# Nanobody mutations against an IS110 family transposase

The target was an IS110 family transposase from Rhodobacterales, possibly a single domain of it.

Target sequence: MQDTTGIDISKPVLDAFQLATGEHRQFPNDKPGCKALMRWIGKAPARVVFEPTGPCHRLLEQSLTRAGIAIVKVKPRYTNGH

Starting nanobody, numbered sequentially along the chain: QVQLQESGGGLVQAGGSLRLSCAASGSLSSMNPMGWYRQAPGKQREFVAISSRTRAGYAGSVKGRFTISRDNAKNTVYLQMNSLEPEDTAVYYCNVKQGNGQYWGQGTQVTVSA

A model of the two together, with the target as the first chain:
């Protein structure tokens, strides 16, 4: 499955990258930024993966859900350090 | 400014393995996505792998054979390349994303003989 976008979320910005192509773009973490991100990733059947970051992911999640885009939330549990 | 230095390239027979390293220095954090691209003679530079804070992504041609990892304390990203094929022969470039810009290393040659 090569239709997956990963998003690293911080308070000021969203860093989006497409897992199969390595393309990356940074957007503000606000309503206009989420709209621009949605335009950049396109439509279904896009899958978006991000780590929940307290309240910082709420606007992104709402935007993705409203657009019908599949969400996979991952937890910050283990590093693959070995 | 960010500087990238690749190492670990070389000559290996088909079926063999290599591990590439890329050390980053300058104004960056462990949150900057880092990755690998490659360019064979006469071809366009192509994506190989990217590591973000939470996920890794791979080009289809290397998925299952290559693994990207990083050591955030050293600002270093690694590419473990297994089951190498002659078609993997290329100069491998390290890349780091910063904002909507990016930085490139000088490249390290990987040659896979039949």
């Amino acid at each position: 499955m090569q239709d997956t976008t990963g998003i690293d979320i911080s308070k000021p910005v969203l860093d989006a990258f497409q897992l199969a192509t390595g393309e990356h773009r940074q957007f503000p973490n606000d309503k206009p930024g989420c709209k621009a991100l949605m335009r950049w990733i396109g439509k279904a059947p896009a899958r978006v993966v991000f780590e929940p970051t307290g309240p910082c992911h709420r606007l992104l999640e709402q935007s993705l859900t409203r657009a019908g885009i599949a969400i996979v939330k991952v937890k910050p549990r283990y590093t693959n350090g070995h | 400014q960010v500087q990238l230095q690749e190492s670990g390239g070389g000559l290996v027979q088909a079926g063999g393995s290599l591990r590439l390293s890329c050390a980053a220095s300058g104004s960056l954090s462990s949150m900057n996505p880092m990755g690998w691209y490659r360019q064979a003679p006469g071809k366009q530079r192509e994506f190989v792998a990217i590591s973000s804070r939470t996920r890794a992504g791979y080009a289809g041609s290397v998925k299952g054979r290559f693994t990207i990892s990083r050591d955030n304390a050293k600002n270093t990203v690694y590419l473990q390349m297994n089951s190498l094929e002659p078609e993997d022969t290329a100069v491998y470039y390290c890349n780091v994303k910063q904002g909507n810009g990016q930085y490139w290393g000088q490249g390290t040659q990987v040659t896979v003989s039949a």

All structures and outcomes came from computational prediction, and none was measured.

## Round 1: Ser52 to Tyr, Gly57 to Trp, Tyr58 to Phe

For these three nanobody mutations, predicted binding was far lower, and the starting design remained the parent. In CDR2, Ser52 had hydrogen-bonded to target Asp8 and rested against Phe17, while the Tyr58 backbone paired with target Leu19. The variant could not be placed reliably, perhaps because two large rings replaced very small residues.

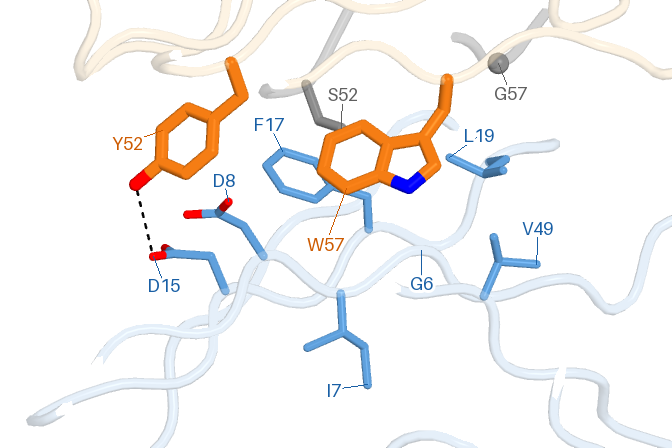
Ser52 to Tyr and Gly57 to Trp near target Asp8, Phe17 and Leu19, with old side chains gray, new ones orange and target residues blue. Each close-up shows one of several predicted models, with close polar atoms joined by dashes; the discussion ignores those that don't recur across predictions.

## Round 2: Arg53 to Asn, Ala56 to Ile, Asn100 to Ser

Following these mutations, the complex showed severely impaired predicted binding. Arg53 had formed a salt bridge with target Glu51, which neutral Asn cannot do, and CDR3 Asn100 had hydrogen-bonded to the backbone of target Gln26. No dependable pose emerged to show which change mattered.

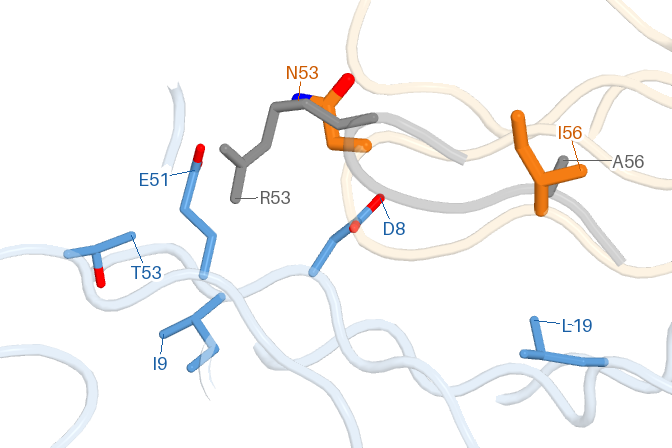
Arg53 to Asn and Ala56 to Ile, laid onto the parent's pose, near target Asp8, Leu19 and Glu51.

## Round 3: Pro33 to Leu, Arg53 to Lys, Lys97 to Pro

Introducing these mutations sharply decreased predicted affinity and left the pose uncertain. CDR1 Pro33 had grazed target His24, and CDR3 Lys97 had lain against it. Lys53 preserved a positive charge, but proline at 97 may have distorted the base of CDR3.

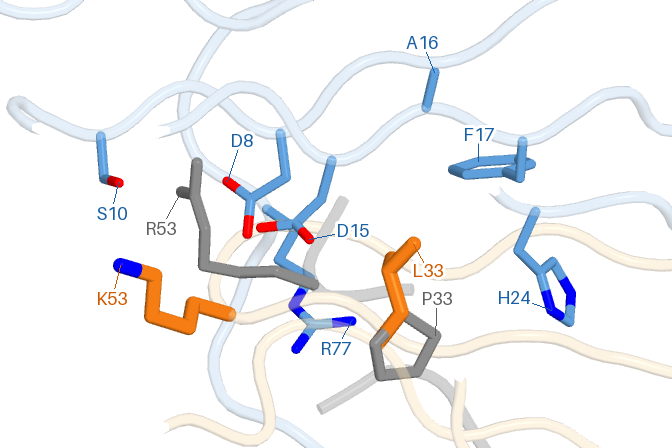
Arg53 to Lys and Pro33 to Leu near target Asp8, Phe17 and His24.

## Round 4: Met31 to Ile, Arg55 to Ile

This variant was predicted to bind more strongly and became the parent. Position 31 made no lasting target contact in either form. Arg55 had lain against target Phe17 and Val49, whereas Ile55 met Gly6 and Leu19. An uncharged, branched side chain plausibly suited this nonpolar patch better. Binder Thr54 also moved, leaving target Asp8 and Glu51 for Pro76.

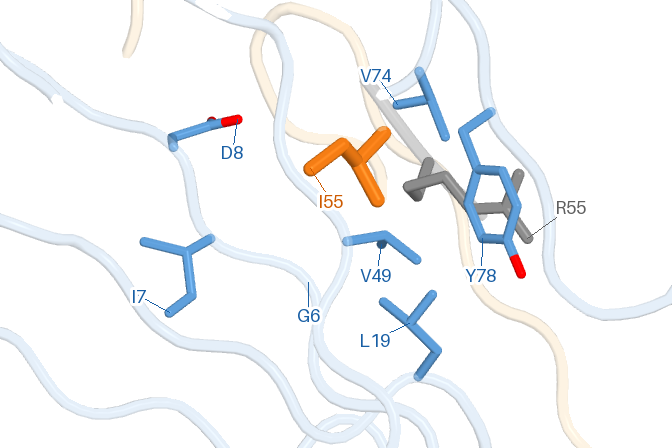
Arg55 to Ile near target Gly6, Leu19 and Val49.

## Round 5: Ser29 to Phe, Pro33 to Leu, Thr54 to Ser

For this combination, predicted binding was higher, and it became the parent. Pro33 had by now settled against target Phe17, and the longer Leu33 reached His24 as well. Thr54 had touched target Pro76 and paired with the backbone of Arg77 and Tyr78; Ser54 instead hydrogen-bonded to Glu51. Position 29 had no stable contact before or after.

Binder Asn32 gained a hydrogen bond to target Asp15 and Arg53 a salt bridge to Asp8, while Ser52 and Tyr37 each lost a hydrogen bond. No single mutation could be credited, although Leu33 alone evidently did not explain round 3.

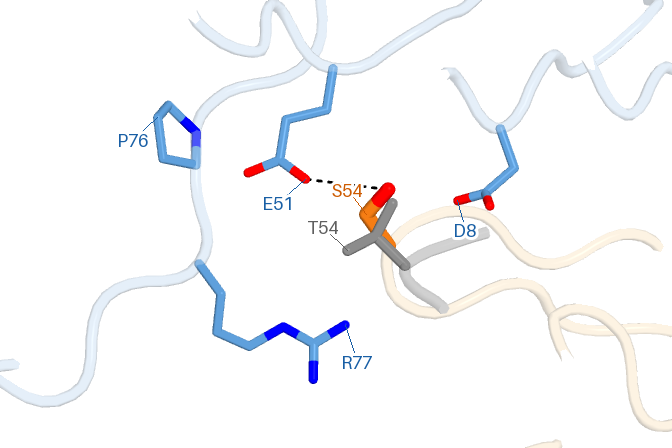
Thr54 to Ser near target Glu51, Pro76 and Arg77.

## Round 6: Ile50 to Gln, Ser54 to Glu, Gly99 to Gln

Following these mutations, modelled binding was badly impaired. Polar Gln50 only brushed target Phe17 and Gly22, where Ile50 had packed. Glu54 put a negative charge beside target Glu51, probably causing repulsion, and the binder's Asn32 hydrogen bond and Arg53 salt bridge disappeared. Gln99 gained contact with target Gln26, apparently too little to compensate.

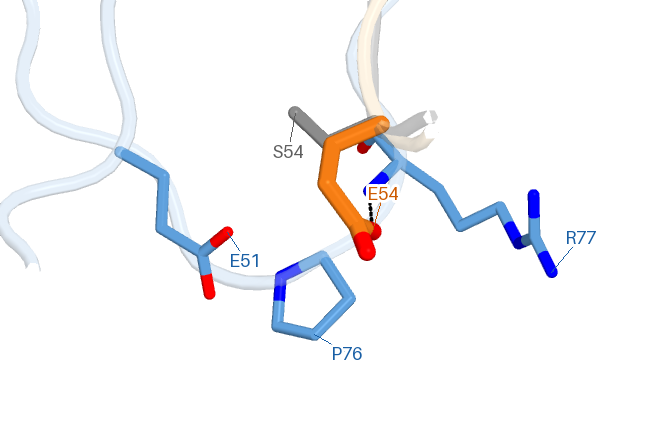
Ser54 to Glu near target Glu51 and Pro76.

## Round 7: Ser52 to Thr, Gly57 to Arg, Tyr58 to Ser

Introducing this set greatly decreased predicted affinity. Thr52 hydrogen-bonded to target Asp8, and Arg57 reached Leu19 and Val49. However, the pose shifted, position 58 lost its backbone pairing with target Leu19, and Leu33 left target His24. The new contacts may have come at the cost of the parent's alignment.

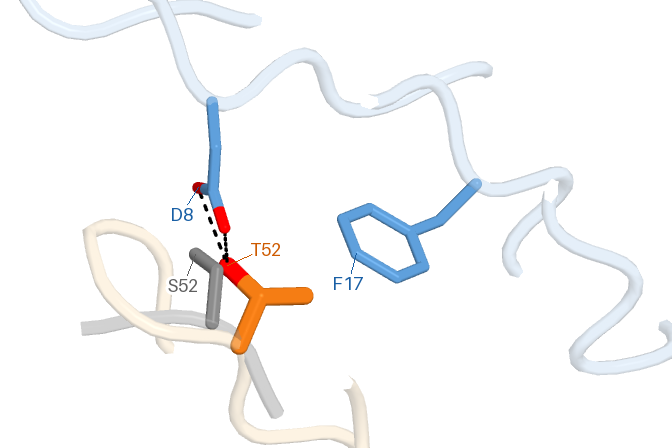
Ser52 to Thr near target Asp8 and Phe17.

## Round 8: Asn32 to Gln, Ser54 to Ala, Ala56 to Asn

This variant was expected to bind much more weakly than the parent. Gln32 still touched target Asp15, and Ala54 still touched Glu51, but both side-chain hydrogen bonds were gone. Those bonds probably depended on the reach of Asn and the hydroxyl of Ser. New backbone bonds from Ala54 and Asn56 around target Tyr78 did not make up the difference.

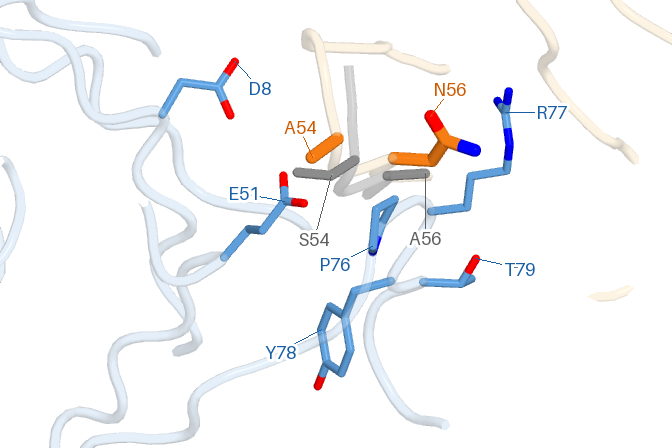
Ser54 to Ala and Ala56 to Asn near target Glu51, Arg77 and Tyr78.

## Round 9: Leu33 to Asp, Ala56 to Val

For this pair, predicted binding was much lower, with no trustworthy pose. Leu33 had covered target Phe17 and His24, and a carboxylate would be a poor partner for the Phe ring. Ala56 had only skimmed target Leu19, so the effect of Val was unclear.

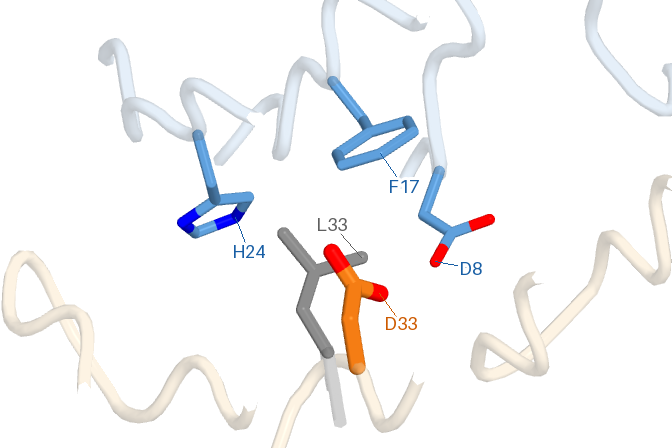
Leu33 to Asp near target Asp8, Phe17 and His24.

## Round 10: Ile50 to Leu, Ser54 to Arg, Tyr58 to Asp

Following these mutations, computed binding fell steeply. Leu50 kept contact with target Gly22 but lost Phe17, and Asp58 retained the backbone bond to target Leu19. Arg54 formed salt bridges with target Asp8 and Glu51, while Arg53 lost its own to Asp8. The two arginines may have competed for one acidic site.

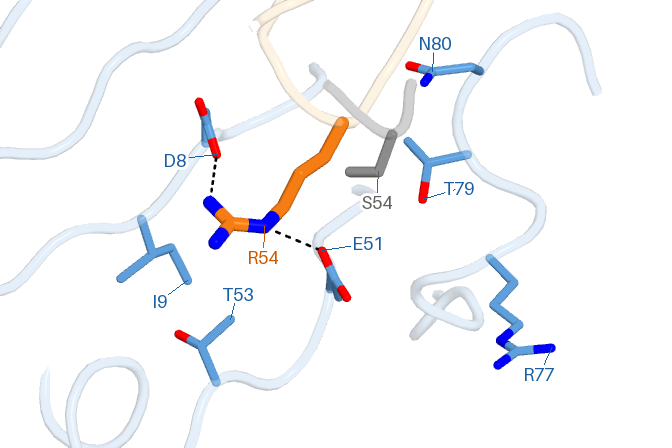
Ser54 to Arg near target Asp8 and Glu51.

## Round 11: Ser54 to His, Gly57 to Leu, Lys97 to His

Introducing these mutations greatly reduced predicted affinity. His54 lacked the hydrogen bond Ser had made to target Glu51. Leu57 gained nonpolar contacts and His97 hydrogen-bonded to target Gly22 and His24, but the binder moved, and framework Phe47 left target Ala20, Thr21 and Gly22. Added bulk at 57 may have driven the shift.

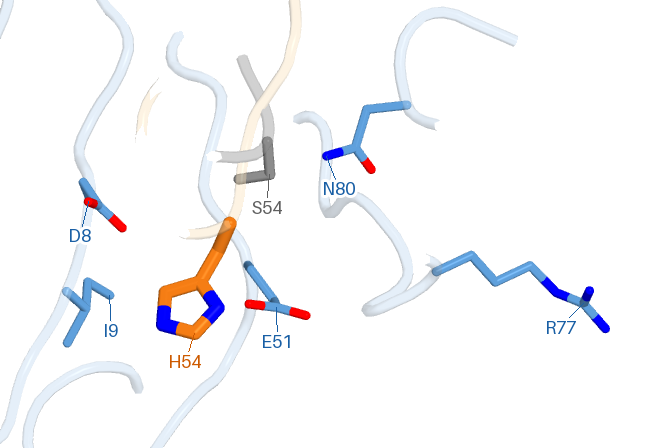
Ser54 to His near target Asp8 and Glu51.

## Round 12: Tyr58 to Val, Lys97 to Gln

This variant was predicted to bind far more weakly than the parent. Gln97 added a hydrogen bond to target His24, but Val58 lost the backbone pairing with target Leu19. The pose changed, breaking the binder's Arg53 salt bridge and Ser54 hydrogen bond. As in round 7, the pairing seemed sensitive to the side chain, although Asp58 had preserved it.

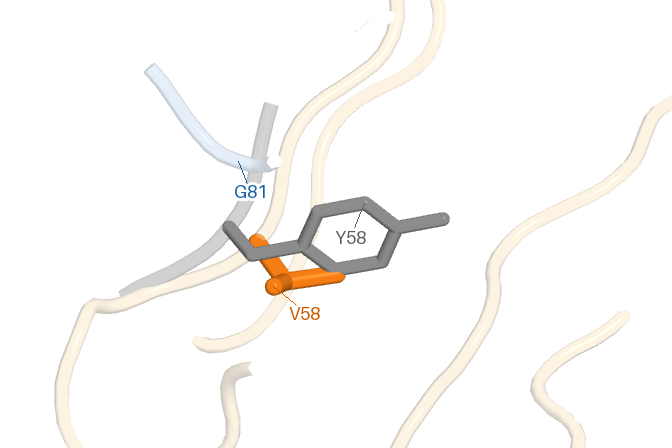
Tyr58 to Val near target Gly81, with the old binder laid onto the new pose.

## Round 13: Leu33 to His, Gly99 to Leu

For these two mutations, predicted binding was far lower, and the pose was unresolved. A rigid, polar His may have fitted target Phe17 and His24 less well than Leu33. Leu99 also added bulk where Gly had just brushed target His24 and Gln26.

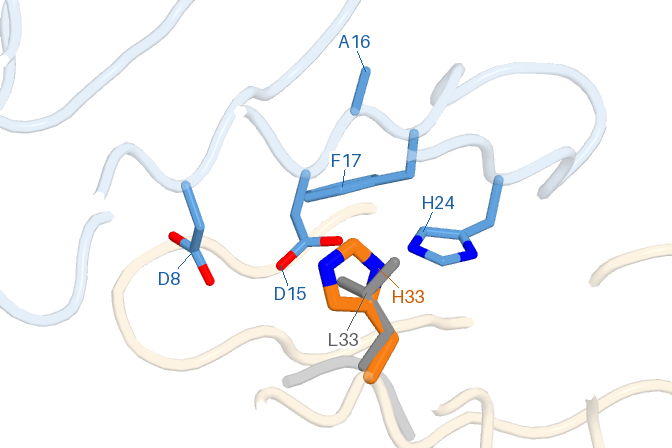
Leu33 to His near target Phe17 and His24.

## Round 14: Leu33 to Phe, Ile50 to Phe, Gly57 to Met

Following these mutations, predicted binding was heavily impaired, and no reliable placement was found. Leu33 and Ile50 had both rested on target Phe17. All three replacements were nonpolar but larger, so crowding was a plausible cause.

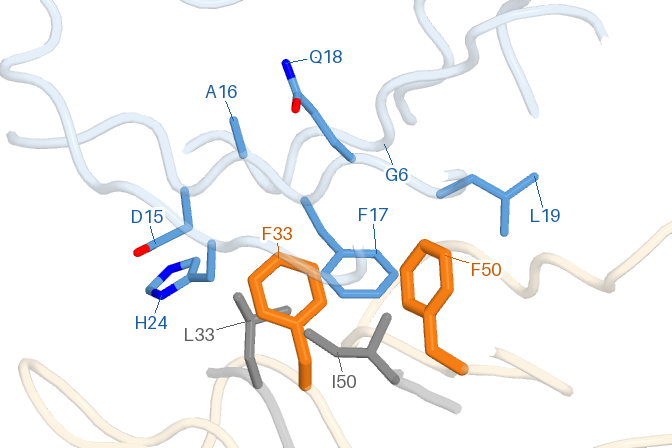
Leu33 to Phe and Ile50 to Phe near target Phe17, Leu19 and His24.

## Round 15: Ile50 to Trp, Ile55 to Tyr, Lys97 to His

Introducing this trio sharply decreased predicted affinity. Trp50 added contact with target Leu19, Tyr55 hydrogen-bonded to the backbone of target Ile7 and Val49, and His97 bonded to target His24. Position 55 gave up target Phe17 and Phe50, however, and Phe47 lost target Ala20 and Gly22. With so many gains, the contacts did not readily explain the size of the drop.

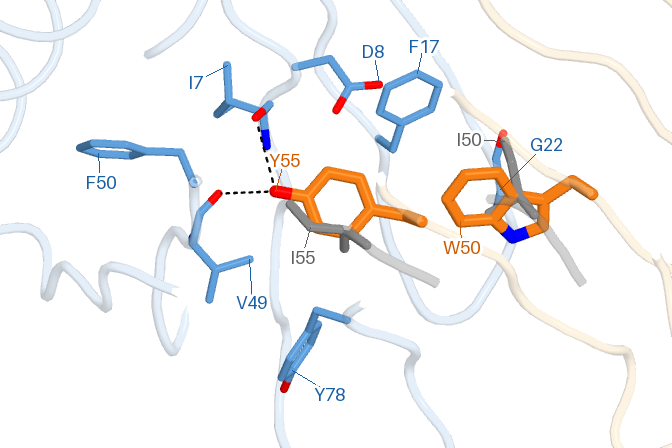
Ile55 to Tyr and Ile50 to Trp near target Ile7, Phe17 and Val49.

## Round 16: Ile50 to Lys, Gly57 to Ala

This variant was expected to bind much more weakly and had no well-defined pose. Lys brought a charge where Ile50 had met target Phe17 and Gly22, a likely mismatch. Even the methyl of Ala57, next to target Leu19, could have contributed.

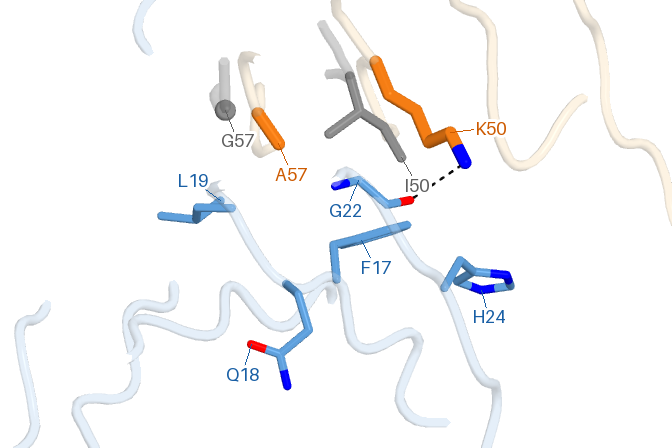
Ile50 to Lys and Gly57 to Ala near target Phe17, Leu19 and Gly22.

## Round 17: Ser52 to Tyr, Arg53 to Thr

For this pair, predicted binding was much lower. Tyr52 reached the backbone of target Ile7 and Glu51 but left Phe17, and Thr53 could not replace the salt bridge to target Asp8. The binder repositioned, perhaps to accommodate the ring, and its Asn32 and Leu33 lost their hold on target Asp15 and His24.

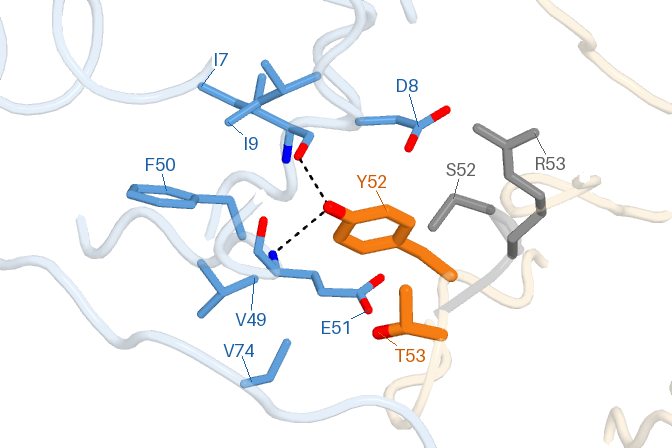
Ser52 to Tyr and Arg53 to Thr near target Ile7, Asp8 and Glu51.

## Final design

The round 5 parent was the best design, carrying Ser29 to Phe, Met31 to Ile, Pro33 to Leu, Thr54 to Ser and Arg55 to Ile. It was predicted to bind far better than the start, with moderate confidence in its interface.

Final sequence: QVQLQESGGGLVQAGGSLRLSCAASGSLFSINLMGWYRQAPGKQREFVAISSRSIAGYAGSVKGRFTISRDNAKNTVYLQMNSLEPEDTAVYYCNVKQGNGQYWGQGTQVTVSA

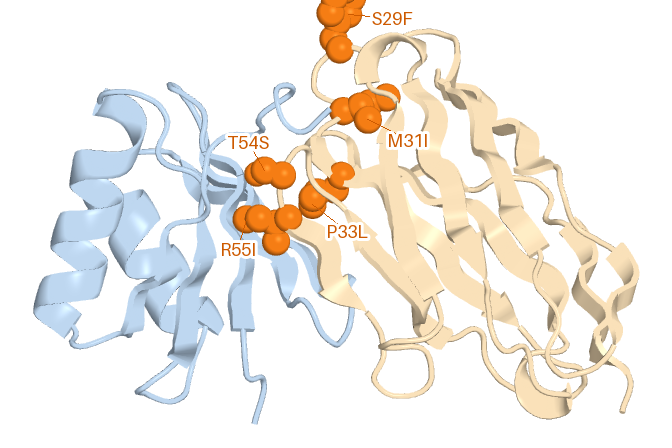
The whole final complex, with the target pale blue, the binder pale orange and the side chains that differ from the start as orange spheres.

## What the target wanted

The predictions favored medium-sized aliphatic side chains around target Phe17: binder Leu33, Ile50 and Ile55, the last also covering target Leu19, Val49 and Phe50. They favored precisely sized polar partners for the target's acids, with Asn32 at Asp15, Arg53 at Asp8 and Ser54 at Glu51, beside a small Ser52. Binder Phe47 on target Ala20 to Gly22, the Tyr58 backbone on Leu19 and Lys97 on His24 completed the interface.

Designs fared poorly with charged or aromatic residues at 33 and 50, an acid or a bulky residue at 54, or anything larger than Gly at 57. Because mutations always came in groups, these preferences were inferences. Extra contacts repeatedly failed to help when existing ones were lost.